The binder, a nanobody, covered a mixed surface on a chalcone isomerase domain-containing protein from Shewanella: aromatic and leucine side chains on one side, and a charged loop running into an acidic helix on the other. CDR3 made most of the contact. The structures were modelled rather than measured, so every binding effect below is a prediction too.

Target: MGKVLLLLLLSLSAQAADLDRLHKIGSAEMQYLFWTLYRAELYSAQPDYEASADKALKINYYRDIESDLLIEATVEQWRHLGYSDQQITSWQRHIQGLWPDVREGDSLTLWVNSQGDSYFYFGDKPLGQIQDRTFGEAFLAIWLSERTSEPELRQGLLGLRQ

Starting binder: EVQLVESGGGVVQPGRSLRLSCAASGFTISRGWMHWVRQAPGKGLEWIGNIWRGGNTNYNPSLKSLVTISRDDSTNTLYLQMNSLRAEDTAIYYCARSRFSIPGLDALKKFGASWGKGTLVTVSS

Computed backbone of the complex, before any changes:
């Protein structure tokens, strides 16, 4: 009983420490009107951003946001990027019910490894693996595509803003 | 489908009190941010206040002493208690839902906000 609980706690701590092994590439804040909604941080296993390396996007929320709204905003951004309805529906199924409601001070992290496997974390707690290797690149594209709806956010995340 | 239906409006004499109700369906009001907003004849929208998921309330400072917002989670109903009503409180009263914790009317401008159709309160002698 105690050894099993200790192993579970060690697993959570080990996954939280994985960001400490990545390089922070950049950060930027998302604005809505004159309100700041969140600060995002991009990490990579390489000092310059490499799409094929392990990478992570950590979102630190400044506002409480309903989880279903986070999902709806994600779907809207995939539509903006021109993905097909079939792709979007498939990806949406993976995140439906996955994310909790967020509060000020919470973080949500996507980790994508070099094989394209995607993992979500709420703070230090793992939420699970996404069983679709196309998901991670599509989710990151919301911020990192040249077609992003938020080009200044993209530049800050990629470390391109001077 | 999210629906918000206000009730309890009508004609009331100055100095009296009135409680408005907002019946919500299609979502659980304790998981959202619920607002009261009013619009007097010929005027813009005036935010009255809200109640957060945890039950905390915030009010327009100019109305704080005159109104109380509450909810009944078992009936999924939002309430607005108004006291010492004046002629200038004549307005259409709306309930609304926002899905993030931005204060005031800004929370209701985009991103899945829902509005009721309103209930008219007329304060007249």
């Amino acid at each position: 009983m105690g050894k099993v609980l200790l192993l579970l706690l060690l697993s959570l701590s080990a996954q939280a420490a994985d960001l400490d092994r990545l390089h922070k590439i950049g950060s930027a804040e998302m604005q809505y009107l004159f309100w700041t909604l969140y600060r995002a941080e991009l990490y990579s296993a390489q000092p310059d951003y490499e799409a094929s390396a392990d990478k992570a996007l950590k979102i630190n929320y400044y506002r409480d946001i309903e989880s279903d709204l986070l999902i709806e905003a994600t779907v809207e951004q995939w539509r903006h990027l021109g993905y097909s309805d079939q792709q979007i529906t498939s990806w949406q199924r993976h995140i439906q019910g996955l994310w909790p409601d967020v509060r000020e001070g919470d973080s949500l992290t996507l980790w994508v490894n070099s094989q394209g496997d995607s993992y979500f974390y709420f703070g230090d707690k793992p939420l699970g693996q996404i069983q679709d290797r196309t998901f991670g690149e599509a989710f990151l594209a919301i911020w990192l595509s040249e077609r992003t709806s938020e080009p200044e956010l993209r530049q800050g995340l990629l470390g391109l803003r001077q | 489908e999210v629906q918000l239906v206000e009730s309890g409006g009508g004609v009331v004499q100055p100095g009296r009190s009135l409680r408005l109700s907002c019946a919500a369906s299609g979502f659980t009001i304790s998981r959202g941010w619920m607002h009261w907003v009013r619009q007097a004849p010929g005027k813009g929208l005036e935010w009255i206040g809200n109640i957060w998921r945890g039950g905390n309330t915030n009010y327009n400072p100019s109305l704080k002493s005159l109104v109380t917002i509450s909810r009944d989670d078992s009936t999924n109903t939002l309430y607005l208690q108004m006291n010492s009503l004046r002629a200038e409180d004549t307005a259409i009263y709306y309930c609304a839902r926002s899905r993030f914790s931005i204060p005031g009317l800004d929370a209701l401008k985009k991103f899945g906000a829902s509005w009721g159709k309103g209930t008219l309160v007329t304060v007249s002698s």

Numbering is sequential along each chain and follows no antibody scheme.

### Arg99→Lys

Binder Arg99, in CDR3, formed salt bridges with target Glu66 and Glu72, lay against Leu69, and shared a backbone hydrogen bond with Glu66. With lysine there, predicted affinity fell steeply, and the start remained the running best. The mutant could not be placed reliably on the target. Since the charge was kept, arginine's reach or its broad guanidinium group probably mattered.

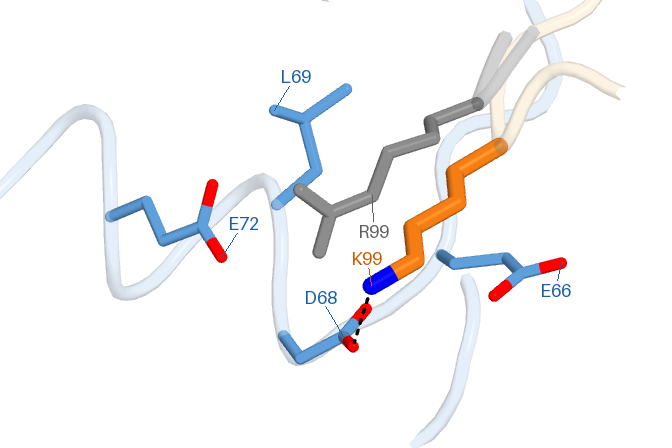
Arg99→Lys near target Glu66, Asp68, Leu69 and Glu72, with the old side chain gray, the new one orange and target residues blue. Each close-up shows one of several predicted models, with close polar atoms joined by dashes; the description keeps to bonds found in a majority of the models.

### Ser101→Gly

Binder Ser101 rested on target Asp64 and hydrogen-bonded to its backbone through both main chain and side chain. Glycine likely made a poorer binder than the running best. No trustworthy pose emerged, but removing the hydroxyl and loosening CDR3 were both plausible costs.

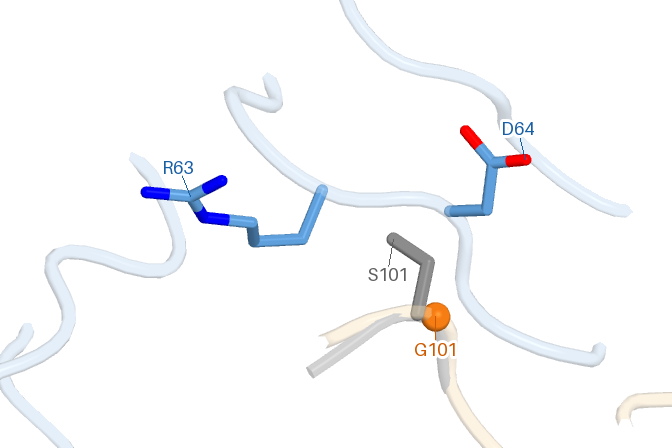
Ser101→Gly beside target Arg63 and Asp64.

### Arg99→His

This change replaced the binder arginine that bridged target Glu66 and Glu72. Introduced into the running best, histidine produced a large loss in predicted binding. Its contacts were uncertain, though a shorter, mostly neutral side chain would be expected to serve those carboxylates badly.

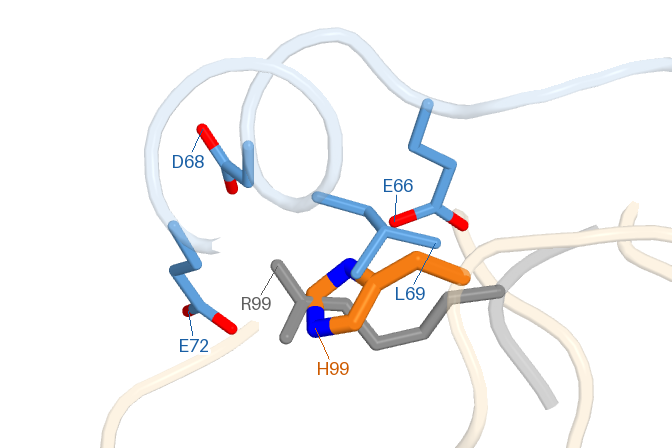
Arg99→His with target Glu66, Asp68, Leu69 and Glu72.

### Trp33→Tyr

Binder Trp33, in CDR1, leaned on target Asp64. With tyrosine in its place, computed affinity climbed, and this mutant became the running best. Tyr33 touched both Asp64 and Glu66. Binder Arg53 gained a salt bridge to Asp64 and contact with target Arg103, while binder Arg99 gave up its bridge to Glu66. The smaller ring may have let neighbouring side chains settle around the target loop.

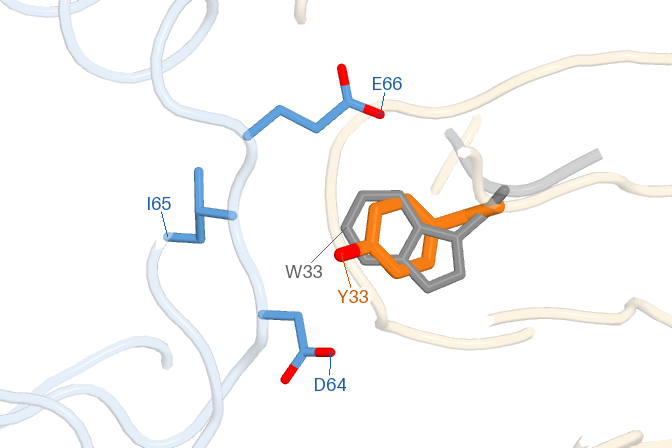
Trp33→Tyr alongside target Asp64, Ile65 and Glu66.

### Pro103→Ala

Binder Pro103 sat against target Trp35. The alanine mutant was likely a much poorer binder than the running best. Alanine only grazed the tryptophan, and binder Ile102 lost contact with target Arg63. Proline probably supplied both a ring to lay against the indole and a constraint on the loop's shape.

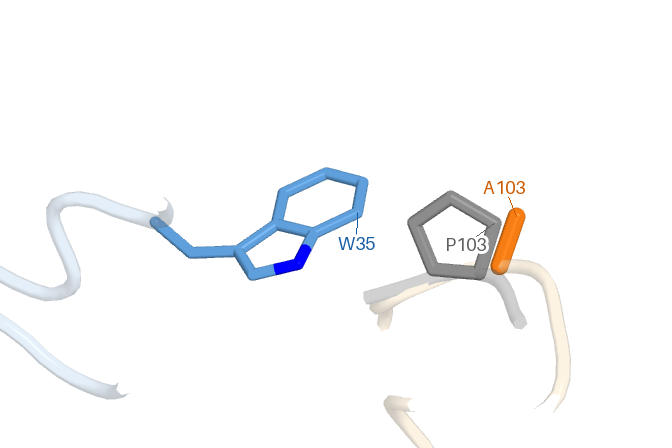
Pro103→Ala next to target Trp35.

### Arg99→Gly

Binder Arg99 now paired with target Asp68 and Glu72 while lying across Glu66 and Leu69. Putting glycine into the running best caused a large loss in modelled binding. Only the backbone hydrogen bond to Glu66 survived at this position, suggesting that much of its value lay in the side chain.

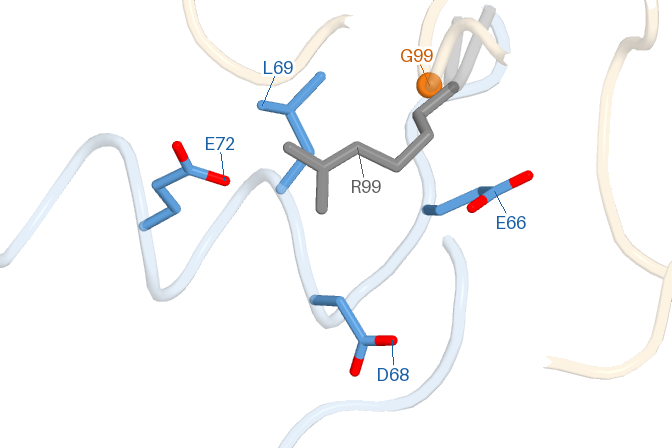
Arg99→Gly near target Glu66, Asp68, Leu69 and Glu72.

### Lys110→Ile

Binder Lys110 lay against target Tyr32. With isoleucine there, predicted affinity slipped. Isoleucine still reached Tyr32, but binder Asp106 lost its hydrogen bond to that residue, and binder Tyr33 came away from target Asp64 and Glu66. The branched side chain may have shifted how the whole binder sat.

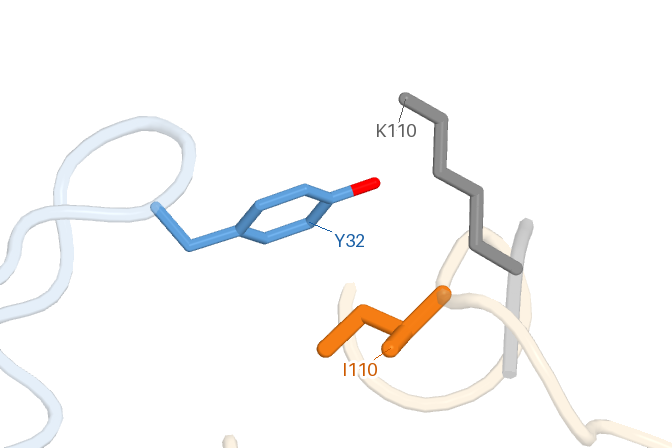
Lys110→Ile beside target Tyr32.

### Phe100→Thr

Binder Phe100 nestled among target Tyr32, Leu37, Ile65 and Leu69. Threonine likely made a better binder than the running best and was carried forward with Tyr33. Of those contacts it kept only Leu69, but it added a hydrogen bond to the backbone of target Asp64. That bond, perhaps with relief of crowding, apparently outweighed the lost hydrophobic surface.

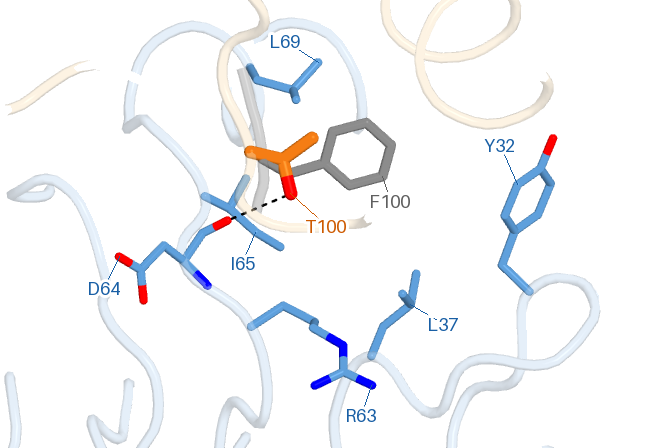
Phe100→Thr among target Tyr32, Leu37, Asp64, Ile65 and Leu69.

### Asp106→Glu

Binder Asp106 touched target Leu33 and made a backbone hydrogen bond to Tyr32. Introduced into the running best, glutamate produced no net change in predicted binding, so aspartate stayed. The Leu33 contact persisted without the hydrogen bond, which suggested that this bond was dispensable.

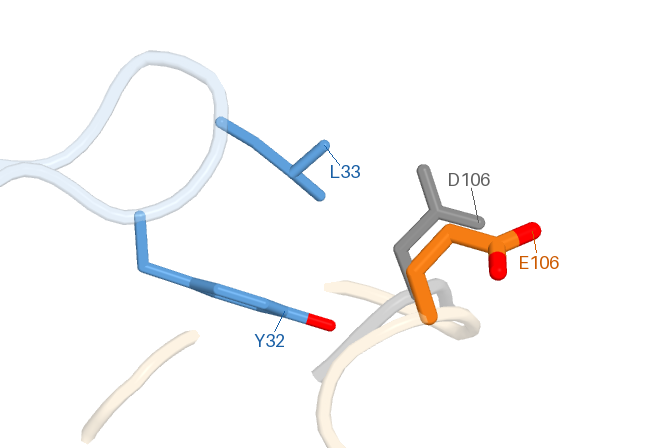
Asp106→Glu with target Tyr32 and Leu33.

### Ile102→Phe

Binder Ile102 fitted against target Trp35, Leu37 and Arg63. When phenylalanine replaced it, computed affinity dropped. The ring touched the same residues, so the contacts did not explain the loss; its bulk or flat shape may have fitted less comfortably.

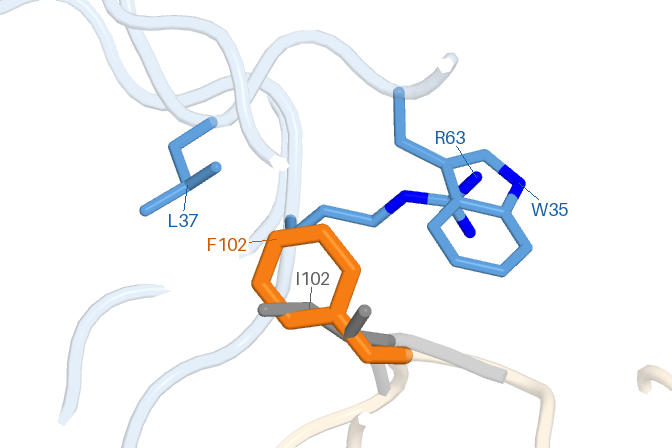
Ile102→Phe near target Trp35, Leu37 and Arg63.

### Ser101→Pro

Binder Ser101 still held the backbone of target Asp64 through main-chain and side-chain hydrogen bonds. Proline likely gave a far poorer binder than the running best. The model found no dependable arrangement for the complex. Proline lacks both a backbone NH and a hydroxyl and restricts backbone angles, any of which could have disrupted the pairing.

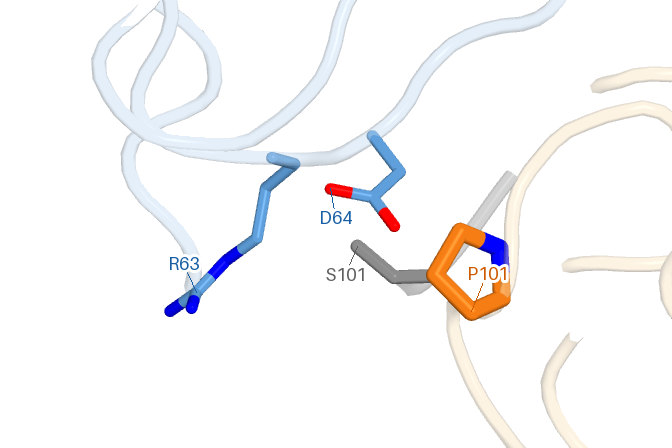
Ser101→Pro beside target Arg63 and Asp64.

### Thr100→Asn

Binder Thr100 hydrogen-bonded to the backbone of target Asp64 and touched Leu69. Placed in the running best, asparagine brought a loss in modelled binding. It contacted target Ile65 and Leu69 but missed the hydrogen bond. Polarity alone seemed insufficient, and threonine's advantage probably came from where it held its hydroxyl.

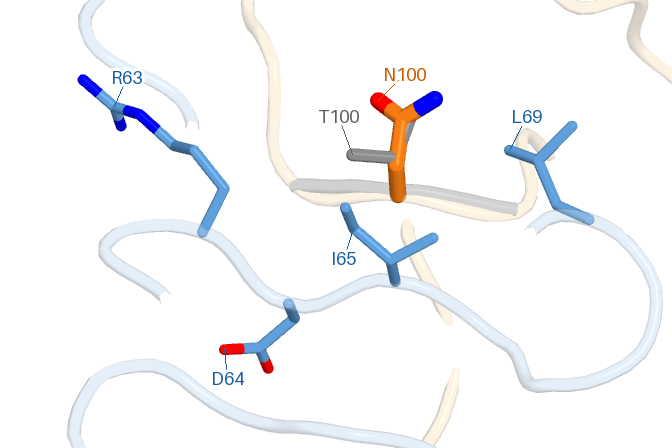
Thr100→Asn with target Arg63, Asp64, Ile65 and Leu69.

### Arg53→Asn

Binder Arg53, in CDR2, formed a salt bridge with target Asp64 while lying against the like-charged target Arg103. With asparagine substituted, predicted affinity declined. The shorter side chain hardly reached either residue, and binder Asp106 lost its hydrogen bond to target Tyr32. The salt bridge and packing were apparently worth more than any repulsion removed.

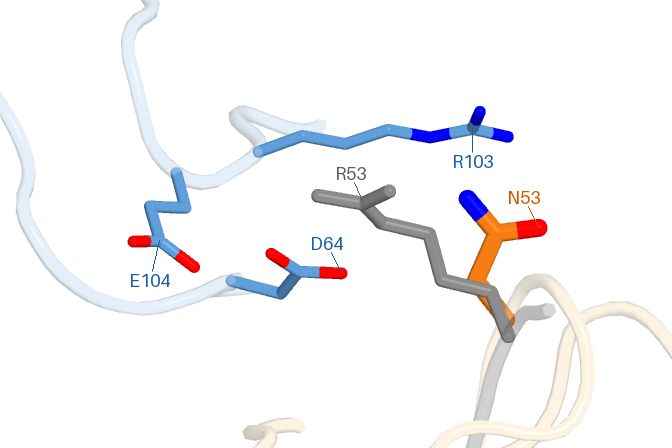
Arg53→Asn near target Asp64, Arg103 and Glu104.

### Ser101→Asn

This change replaced the binder serine that rested on target Asp64 and hydrogen-bonded to its backbone. Asparagine likely made a better binder and joined Tyr33 and Thr100 in the running best. It made the same kinds of contact, leaving the gain unexplained. Its amide may have offered better geometry while preserving the side-chain bond that glycine and proline could not make.

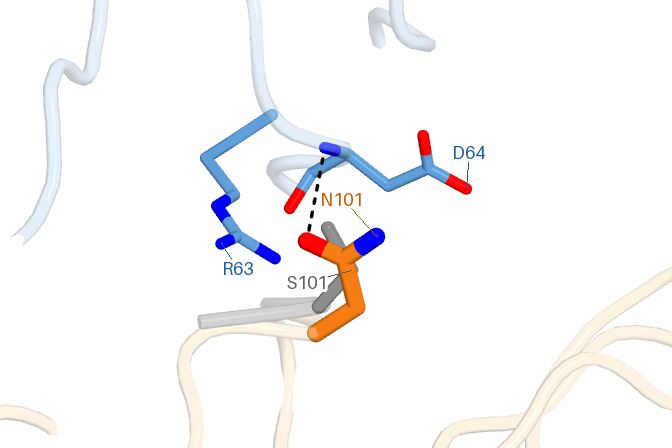
Ser101→Asn next to target Arg63 and Asp64.

### Ile102→Val

Binder Ile102 contacted target Trp35, Leu37 and Arg63. Introduced into the running best, valine left computed binding about level, and isoleucine was retained. Valine kept Trp35 and Arg63 but no longer reached Leu37, so that contact probably contributed little.

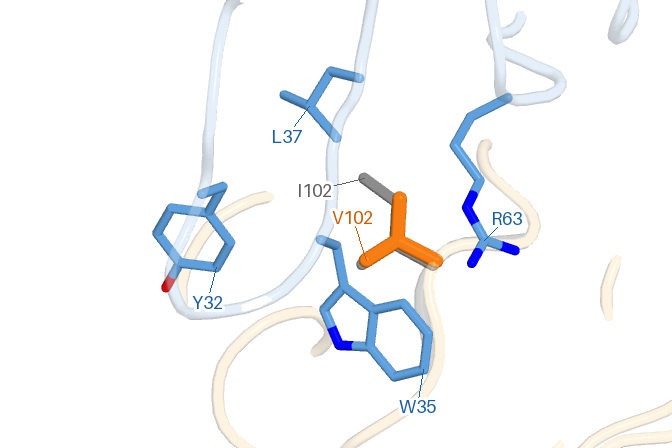
Ile102→Val among target Tyr32, Trp35, Leu37 and Arg63.

### Asp106→Phe

Binder Asp106 lay against target Leu33, with a backbone hydrogen bond to Tyr32. With phenylalanine there, predicted affinity slipped, and the change was not kept. The ring contacted Tyr32 instead of Leu33, and binder Lys110 and Phe111 both lost touch with that tyrosine. Binder Ile102 also left target Trp35, although binder Pro103 gained contact with target Arg63. Since glutamate had been tolerated, the ring probably did its harm by displacing its neighbours.

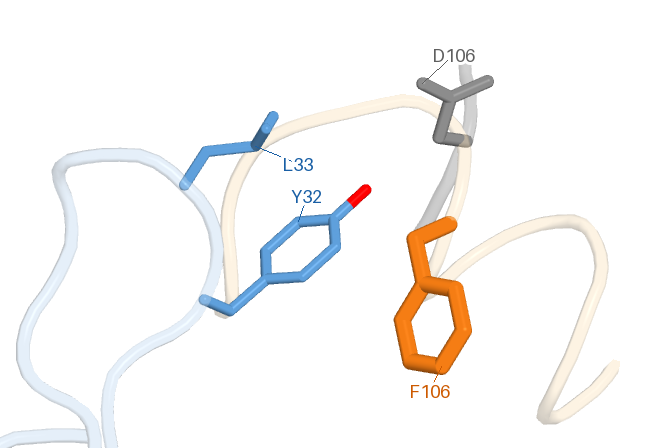
Asp106→Phe beside target Tyr32 and Leu33.

### The overall best and what the target favored

The overall best carried Trp33→Tyr/Phe100→Thr/Ser101→Asn. It was predicted to bind far better than the start, and its interface was modelled with confidence.

Final binder: EVQLVESGGGVVQPGRSLRLSCAASGFTISRGYMHWVRQAPGKGLEWIGNIWRGGNTNYNPSLKSLVTISRDDSTNTLYLQMNSLRAEDTAIYYCARSRTNIPGLDALKKFGASWGKGTLVTVSS

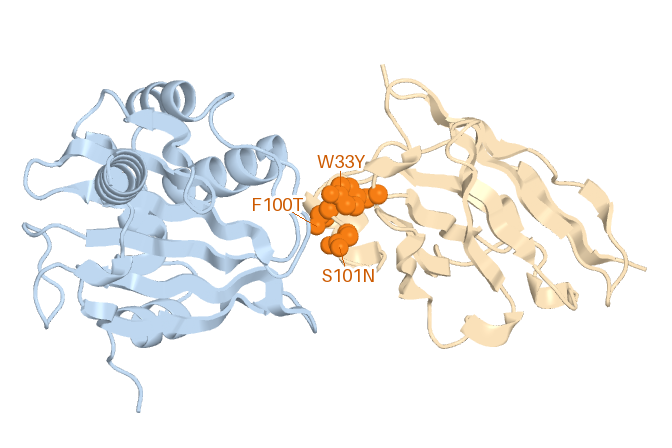
The whole final complex, with the target pale blue, the binder pale orange and the side chains that differ from the start as orange spheres.

The predictions favored a binder that followed the target's Asp64–Glu66 loop with hydrogen bonds and met its acidic side chains with arginines. Binder position 99 needed arginine, which reached target Asp68 and Glu72; even lysine was a poor substitute. Binder Thr100 and Asn101 supplied compact polar groups for the backbone of Asp64, while binder Tyr33 and Arg53 also engaged that aspartate. Binder Arg97 paired with target Glu66 but was never varied.

On the hydrophobic side, the models favored proline at binder position 103 against target Trp35, isoleucine or valine at 102, an acidic residue at 106 beside target Leu33, and lysine over isoleucine at 110 against target Tyr32. They argued against phenylalanine at binder positions 102 and 106, glycine or proline at 101, asparagine at 100, and shortening the arginines at 53 and 99.